Side-chain swaps in a nanobody against a PqqD family protein

The target was a small PqqD family protein, or possibly one domain of it.

Target sequence: MFMGYDIISKKPLKSPNLKIIDHIGTFYGTVNGEKLWEVDKVAWEILKMCDGEKTVDQIIWGVSKKFQIDMEEIKPIVLAVVDELKRIDFVDLLD

Starting nanobody (VHH) sequence: QVQLQESGGGTVQPGGSLKLSCSAAPESFSRFFAMGWFRQAPGQEREFVAGIYWSGGYTYYADSVKGRFTISRDNAMNAVYLQMNSVKAEDTAVYYCAADERVGYEYDLRDADYWGQGTQVTVSS

Predicted structure:
């Protein structure tokens, strides 16, 4: 199969086990308490949109509006962040 | 220079309780942002049990021990504890204390810089 994974139409949903911790202005996320990742402002805004109803395409639009960055410029960033959030189990990608 | 020392291990009956302690004397625990307990049974990988972050405001537990074990930190006593209640045969393992001074962009307590020598907990009838 030559066709790559296309997440643009997927609907990310935050894991019910995800906790976000604010420690002196730095946000950290964890699903198991053993591994923690720093959550920057872009990732945090994306996570707030991961409700299982918005597609990645709609999230790109929302982030573009929030940070006032053209969609073409922000799109690869949002895709990379969503892919990373999936890899670390912070979100599931729903159909 | 930092040496963690576990204590309180031993034999306990199923359903019983045991309290483990970890000391970092002479160092103050205030320098550690992350502390926790891992355990290793014979023939198995070391597994996460519980973690406590910063001054004790955030605690986490492996699913296998939730509701039965409690991690706590006492900066005045310079110790971290694992209260083990309702113990099961599956809890038999060597228990290790771990501590780390920093939480970076990506952090895994399994990679902590400081580890104790371990204390044996045996659950037997």
């Amino acid at each position: 199969m030559f066709m790559g994974y296309d997440i643009i139409s997927k609907k990310p949903l935050k894991s019910p086990n995800l906790k976000i911790i604010d420690h002196i202005g730095t946000f950290y996320g964890t699903v198991n308490g053993e591994k923690l990742w720093e959550v920057d402002k872009v990732a945090w805004e994306i996570l707030k949109m991961c409700d299982g109803e918005k597609t990645v395409d709609q999230i790109i639009w929302g982030v573009s509006k929030k940070f006032q960055i053209d969609m073409e410029e922000i799109k690869p960033i949002v895709l990379a962040v969503v892919d990373e959030l999936k890899r670390i189990d912070f979100v599931d990608l729903l159909d | 220079q930092v040496q963690l020392q576990e204590s309180g291990g031993g034999t306990v009956q199923p359903g019983g309780s045991l309290k483990l302690s970890c000391s970092a004397a002479p160092e103050s625990f205030s320098r550690f942002f992350a502390m926790g307990w891992f355990r290793q049974a014979p023939g198995q990988e070391r597994e996460f049990v519980a973690g406590i972050y910063w001054s004790g405001g955030y605690t986490y537990y492996a699913d296998s021990v939730k509701g039965r074990f409690t991690i706590s930190r006492d900066n005045a006593m310079n110790a971290v504890y694992l209260q083990m209640n309702s113990v099961k045969a599956e809890d038999t393992a060597v228990y290790y204390c771990a501590a780390d001074e920093r939480v970076g962009y990506e952090y895994d307590l399994r990679d902590a810089d400081y580890w104790g020598q371990g204390t044996q907990v045996t659950v037997s009838s």

The site considered here consisted mainly of the strands and loops between target residues N17 and E38, with E84 on a helix. Numbering runs sequentially along each chain, without an antibody scheme. All structures and effects described came from computational prediction of the interface, and none was measured. Each trial was compared with the template, the best design up to that point. The first template was the starting nanobody, which had no reliably predicted binding position.

Trial 1. The CDR3 swaps D108K and R110Y were predicted to be damaging. One reversed a charge and the other replaced a cation with an aromatic ring. Neither design docked convincingly, so contacts could not explain the decline, and the template was retained.

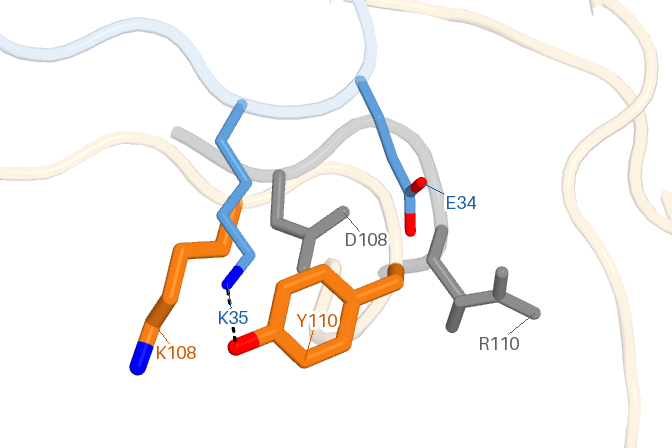
D108K and R110Y with target E34 and K35, showing old side chains in gray, new ones in orange and target residues in blue. Here and below, any dashes link polar atoms that lie close in one sampled model; the text follows the consensus of the predictions, so the two can differ.

Trial 2. With Y53P in CDR2 and Y107R in CDR3, the nanobody underperformed in silico. Both swaps removed an aromatic surface, and proline also restricts the backbone. The binding position remained uncertain, leaving the cause unresolved.

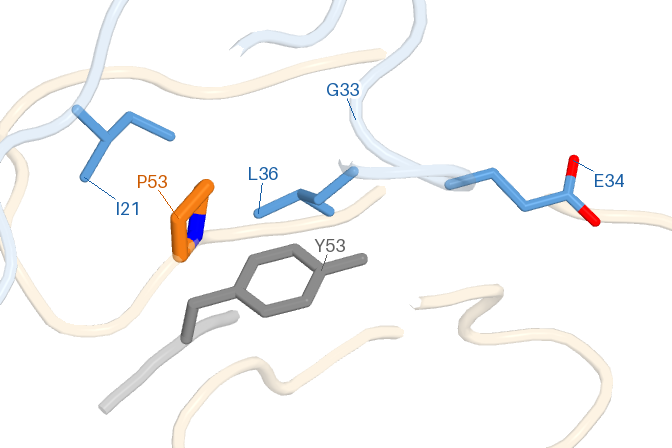
Y53P shown with target I21, G33, E34 and L36.

Trial 3. A variant carrying Y58E in CDR2 and Y107D in CDR3 was predicted to bind more weakly. Carboxylates are costly to bury and might be unwelcome near the site's acidic residues, but there was no dependable complex in which to check this.

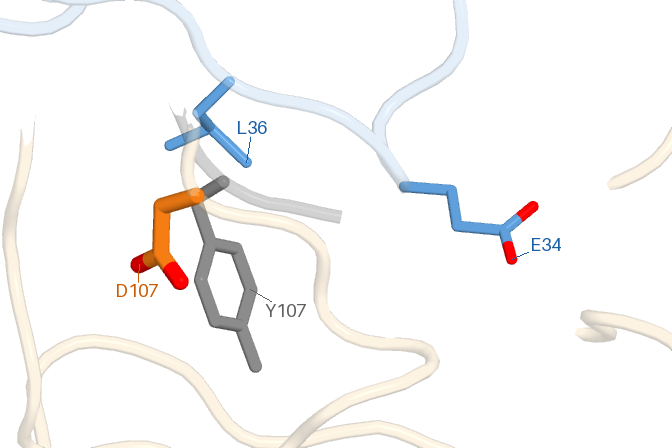
Y107D shown with target E34 and L36.

Trial 4. W54S in CDR2 and L109F in CDR3 were together predicted to be highly advantageous. A well-defined complex now appeared. Binder S54 lay against target H23 and hydrogen-bonded to it and to the backbone of D22, while binder F109 rested on target E34 and made a backbone-to-backbone hydrogen bond with it. Serine plausibly fitted a polar spot too tight for tryptophan, and phenylalanine offered a broader packing face, although their contributions could not be separated. This variant became the template.

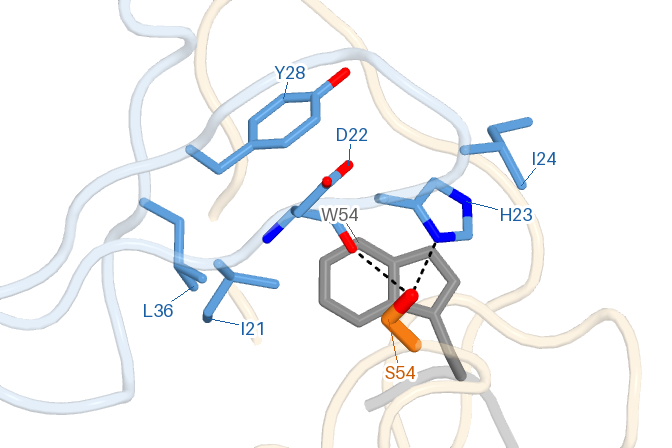
W54S shown with target I21, D22, H23, I24, Y28 and L36.

Trial 5. The CDR2 pair Y53Q and Y58M greatly underperformed in silico. In the template, binder Y53 had covered target I21, G33 and L36 and hydrogen-bonded to the G33 backbone, while binder Y58 had leaned on I21 and D22. The variant could not be placed reliably. Flexible chains may have been poor substitutes for rings on this largely nonpolar patch.

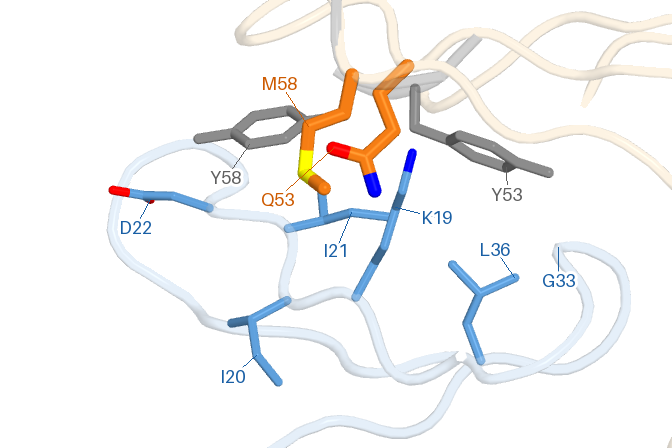
Y53Q and Y58M, laid onto the template's pose, with target K19, I20, I21, D22, G33 and L36.

Trial 6. S54Q with Y58F was predicted to bind much more weakly. The defined complex disappeared, along with the hydrogen bonds from binder S54 to target D22 and H23. Phenylalanine preserved the ring that had met target I21 and D22, so suspicion fell more on glutamine, which might have been too long for serine's place.

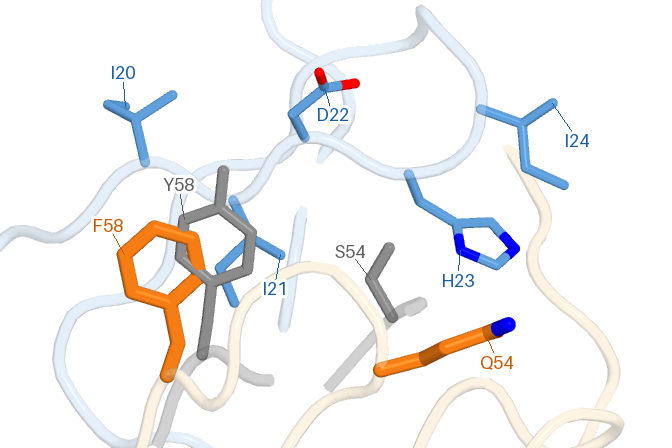
S54Q and Y58F shown with target I20, I21, D22, H23 and I24.

Trial 7. Combining Y53M with S54R was predicted to be severely damaging. Methionine lacked the ring and hydroxyl that binder Y53 had presented to the target around G33, and arginine was far larger than the serine beside target H23. No clear docking arrangement survived, and either swap could have been responsible.

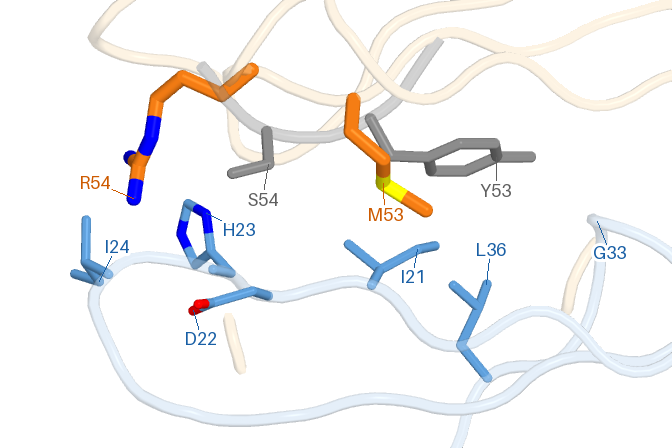
Y53M and S54R, laid onto the template's pose, with target I21, D22, H23, I24, G33 and L36.

Trial 8. The nanobody bearing S54N and Y60H, both in CDR2, underperformed in silico by a wide margin. Binder Y60 had stretched across target K19 and the T30 to G33 segment, hydrogen-bonding to the V31 backbone. The variant had no trustworthy placement. Histidine may have lacked the necessary reach, and even asparagine may have been too large at position 54.

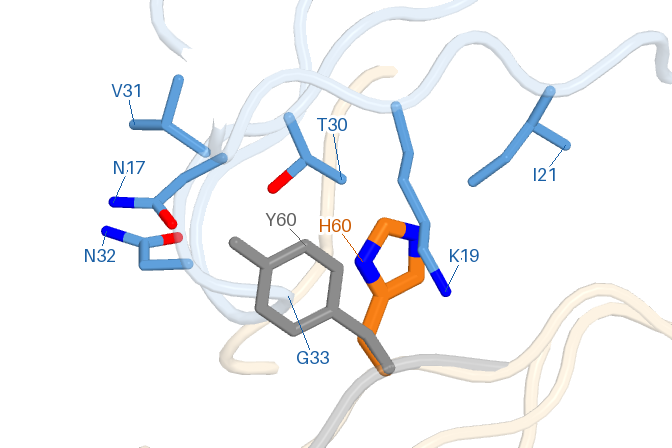
Y60H, laid onto the template's pose, with target N17, K19, I21, T30, V31, N32 and G33.

Trial 9. Y60R, paired with E106V in CDR3, was predicted to bind far more weakly. The nanobody adopted a different pose. Binder R60 formed a salt bridge with target E73 and contacted I77, away from the loop tyrosine had occupied. Binder E106 had lain against target W37, whereas valine only grazed D40. The new ion pair evidently did not compensate for the original interface.

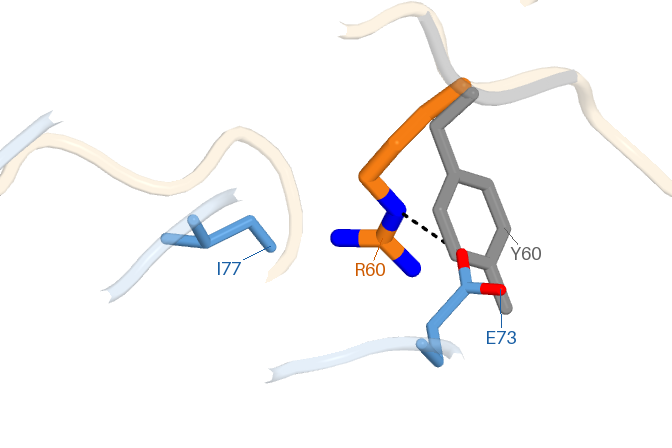
Y60R with target E73 and I77, the old binder laid onto the new pose.

Trial 10. Y58K and R110K were predicted to be strongly damaging. Binder Y58 had rested on target I21 and D22, and binder R110 had only brushed E34, but the variant lost any dependable orientation. R110K conserved charge, so the likelier problem was a new cation beside hydrophobic I21 and near target K19, though this was not isolated.

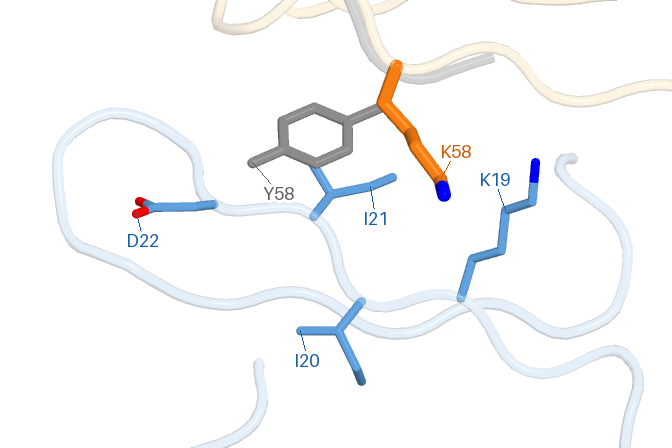
Y58K, laid onto the template's pose, with target K19, I20, I21 and D22.

Trial 11. The adjacent swaps D108P and F109V underperformed heavily in silico. Binder D108 had contacted target K35, and binder F109 had paired its backbone with E34; afterward the binding position was uncertain. Proline could have distorted this stretch of CDR3, while valine offered much less packing surface than phenylalanine.

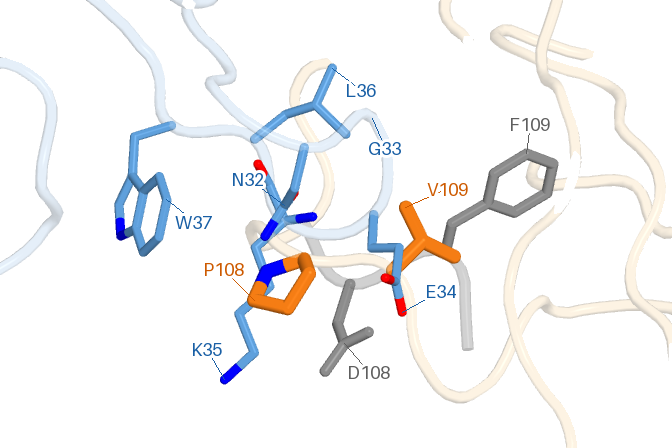
F109V and D108P, laid onto the template's pose, with target N32, G33, E34, K35, L36 and W37.

Trial 12. Y58I with Y105F in CDR3 was predicted to be tolerated, with essentially no change. Binder I58 still contacted target I21 but no longer D22. Binder F105 kept tyrosine's packing and backbone hydrogen bond with target E38. This suggested that position 58 did not require a ring and that the hydroxyl at 105 was dispensable. With no gain, the template stayed.

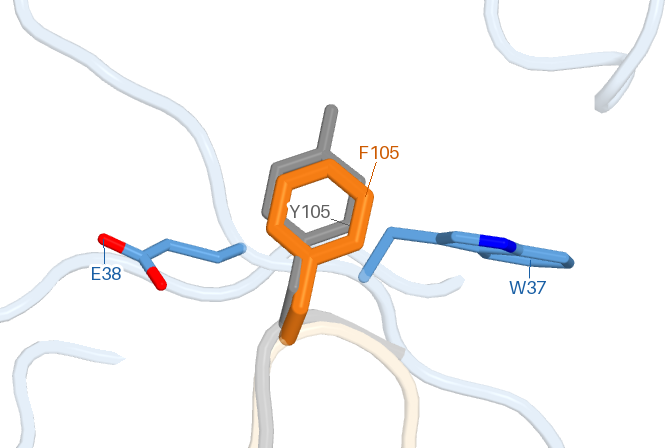
Y105F shown with target W37 and E38.

Trial 13. In CDR1, F32L and F33H were predicted to make the nanobody bind much more weakly. Binder F32 had only skimmed target H23, and leucine made no lasting contact. Binder F33 had nestled among target H23, Y28 and L36, whereas histidine met H23 and I24. The smaller, more polar ring probably suited the hydrophobic surface less well. Binder V103 gained a backbone hydrogen bond to target Y28, but binder D108 came close to the like-charged target E34.

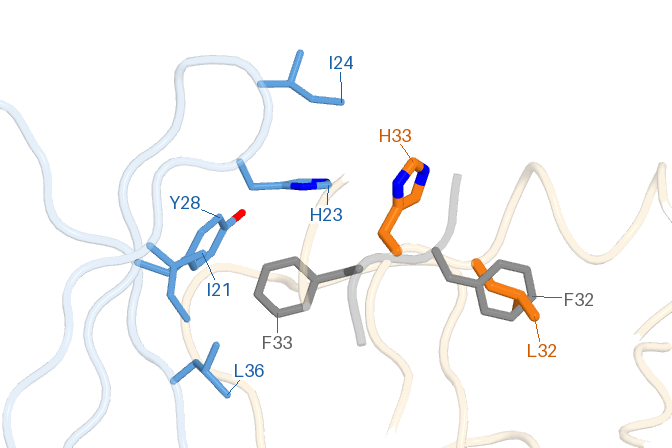
F33H and F32L shown with target I21, H23, I24, Y28 and L36.

Trial 14. Y58V combined with D108N outperformed the template in silico. Binder V58 sat against target K19 and I21, where tyrosine had met I21 and D22. Binder N108 only lightly touched target E34 and K35, whereas aspartate had packed against K35. A compact hydrophobic group may have fitted better at 58, and a neutral amide may have eased repulsion from E34. Both swaps entered the new template.

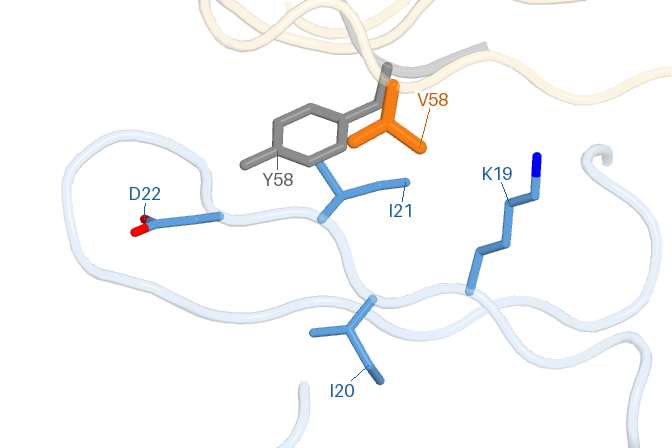
Y58V shown with target K19, I20, I21 and D22.

Trial 15. Y60F together with F109R was predicted to be very damaging. In this template, binder Y60 hydrogen-bonded to the backbones of target N17 and V31, bonds that probably relied on the hydroxyl phenylalanine lacks. Arginine also removed the binder's ring at target E34. Despite its complementary charge, the variant had no well-defined complex.

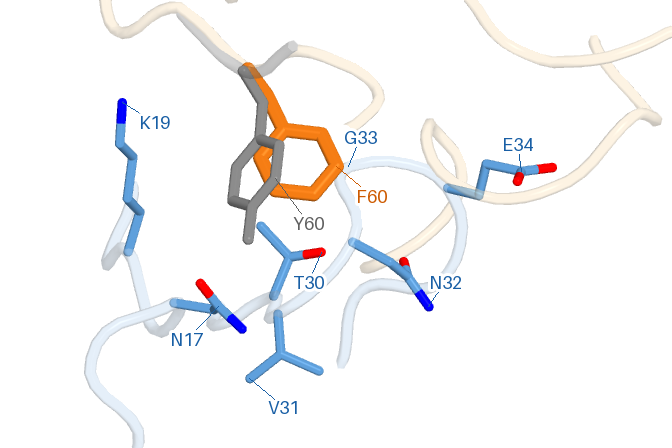
Y60F, laid onto the template's pose, with target N17, K19, T30, V31, N32, G33 and E34.

Trial 16. With the CDR3 swaps D100L and Y107S, the nanobody was predicted to bind more tightly. Binder D100 had made no persistent target contact, while leucine just reached target L36. Binder S107 preserved tyrosine's backbone hydrogen bond and packing with L36, so that ring appeared unnecessary. Binder F33 also gained contact with target I21. Removing a charge and trimming bulk near L36 may have let the surfaces settle together. Both swaps were carried forward.

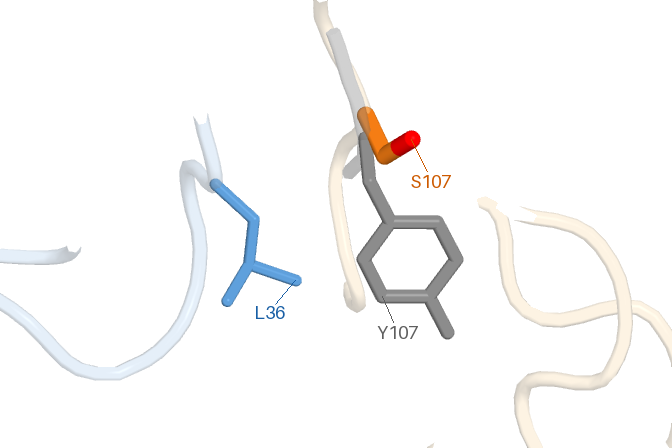
Y107S shown with target L36.

Trial 17. F33Y and V58T markedly underperformed in silico. Binder Y33 kept target H23 and Y28 but lost I21 and L36, and binder T58 lost I21 and scarcely reached K19. Each swap had introduced a hydroxyl at a hydrophobic contact, a plausible penalty. Binder S54 also lost its bond to the D22 backbone and its packing with H23, and binder V103 left target Y28. A new hydrogen bond from binder Y105 to target E84 did not offset this.

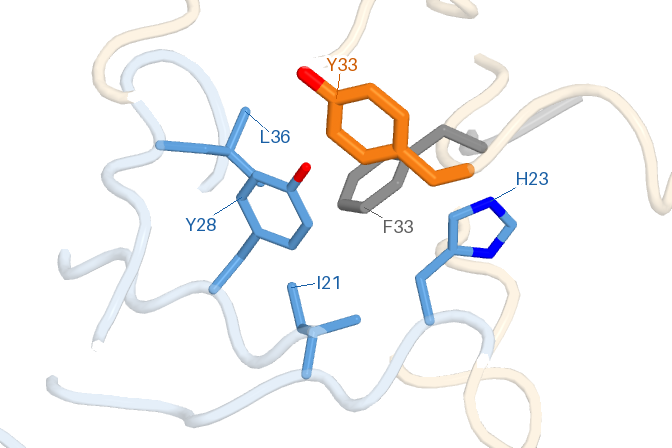
F33Y shown with target I21, H23, Y28 and L36.

Trial 18. The Y105E and S107K variant was predicted to bind far more weakly. Binder E105 lost tyrosine's packing and backbone bond with target E38, retaining only glancing contact with L36, W37 and E38. Repulsion between the glutamates was a reasonable explanation. Binder K107 kept the backbone bond to target L36 but no longer packed against it.

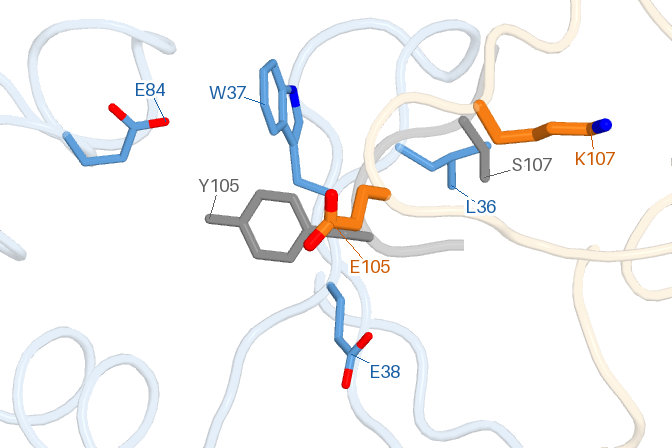
S107K and Y105E shown with target L36, W37, E38 and E84.

Trial 19. F32L with Y105N was predicted to be damaging. Binder N105 retained the backbone hydrogen bond to target E38 but lost the packing that both tyrosine and phenylalanine had supplied, suggesting that a ring was useful there. Binder L32 again gave up the faint contact with target H23 and may have shared the blame.

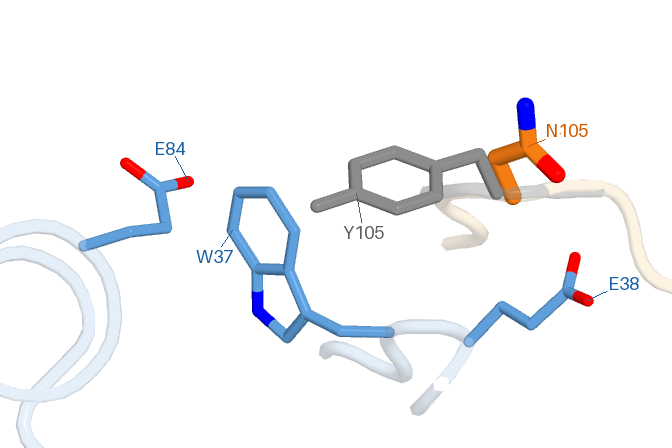
Y105N shown with target W37, E38 and E84.

The best design was the template from trial 16, carrying W54S, Y58V, D100L, Y107S, D108N and L109F. It far outperformed the starting nanobody in silico and had a confidently predicted interface.

Final sequence: QVQLQESGGGTVQPGGSLKLSCSAAPESFSRFFAMGWFRQAPGQEREFVAGIYSSGGVTYYADSVKGRFTISRDNAMNAVYLQMNSVKAEDTAVYYCAALERVGYESNFRDADYWGQGTQVTVSS

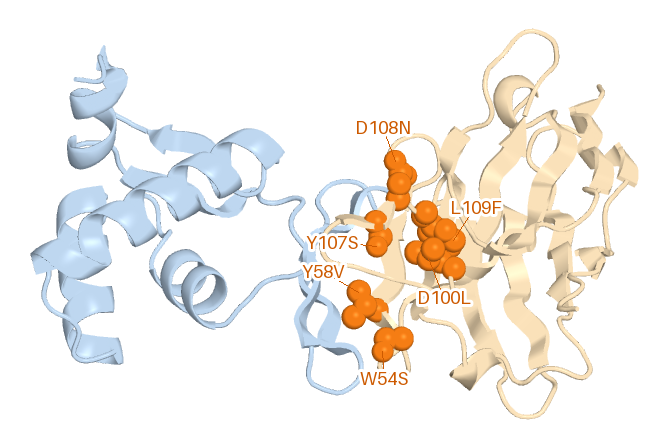
The whole final complex, with the target pale blue, the binder pale orange and side chains that differ from the start as orange spheres.

For this target, the predictions favored a CDR3 that ran along the target strand like an extra strand, with binder Y105, S107 and F109 making backbone hydrogen bonds to target E38, L36 and E34. The preferred side chains were aromatic at 105 and 109, small at 107, and uncharged at 100 and 108. Binder V103 against target Y28, E106 against W37, framework F48 against G33 and E34, and a salt bridge from R110 to E34 supported this arrangement.

The hydrophobic surface around target I21, Y28 and L36 was best covered by binder F33, Y53 and a branched nonpolar residue at 58. The predictions also favored a small serine at 54 for hydrogen bonding to target D22 and H23, and tyrosine at 60 to span the loop and reach the N17 and V31 backbones, with the backbone of binder T59 bonding to target K19.

They disfavored larger residues at 54, replacement of Y53 or Y60, added polarity at 33 or 58, charge at 105 or 107, and proline at 108. Because every trial combined two swaps, these preferences remained inferences from pairs rather than isolated effects.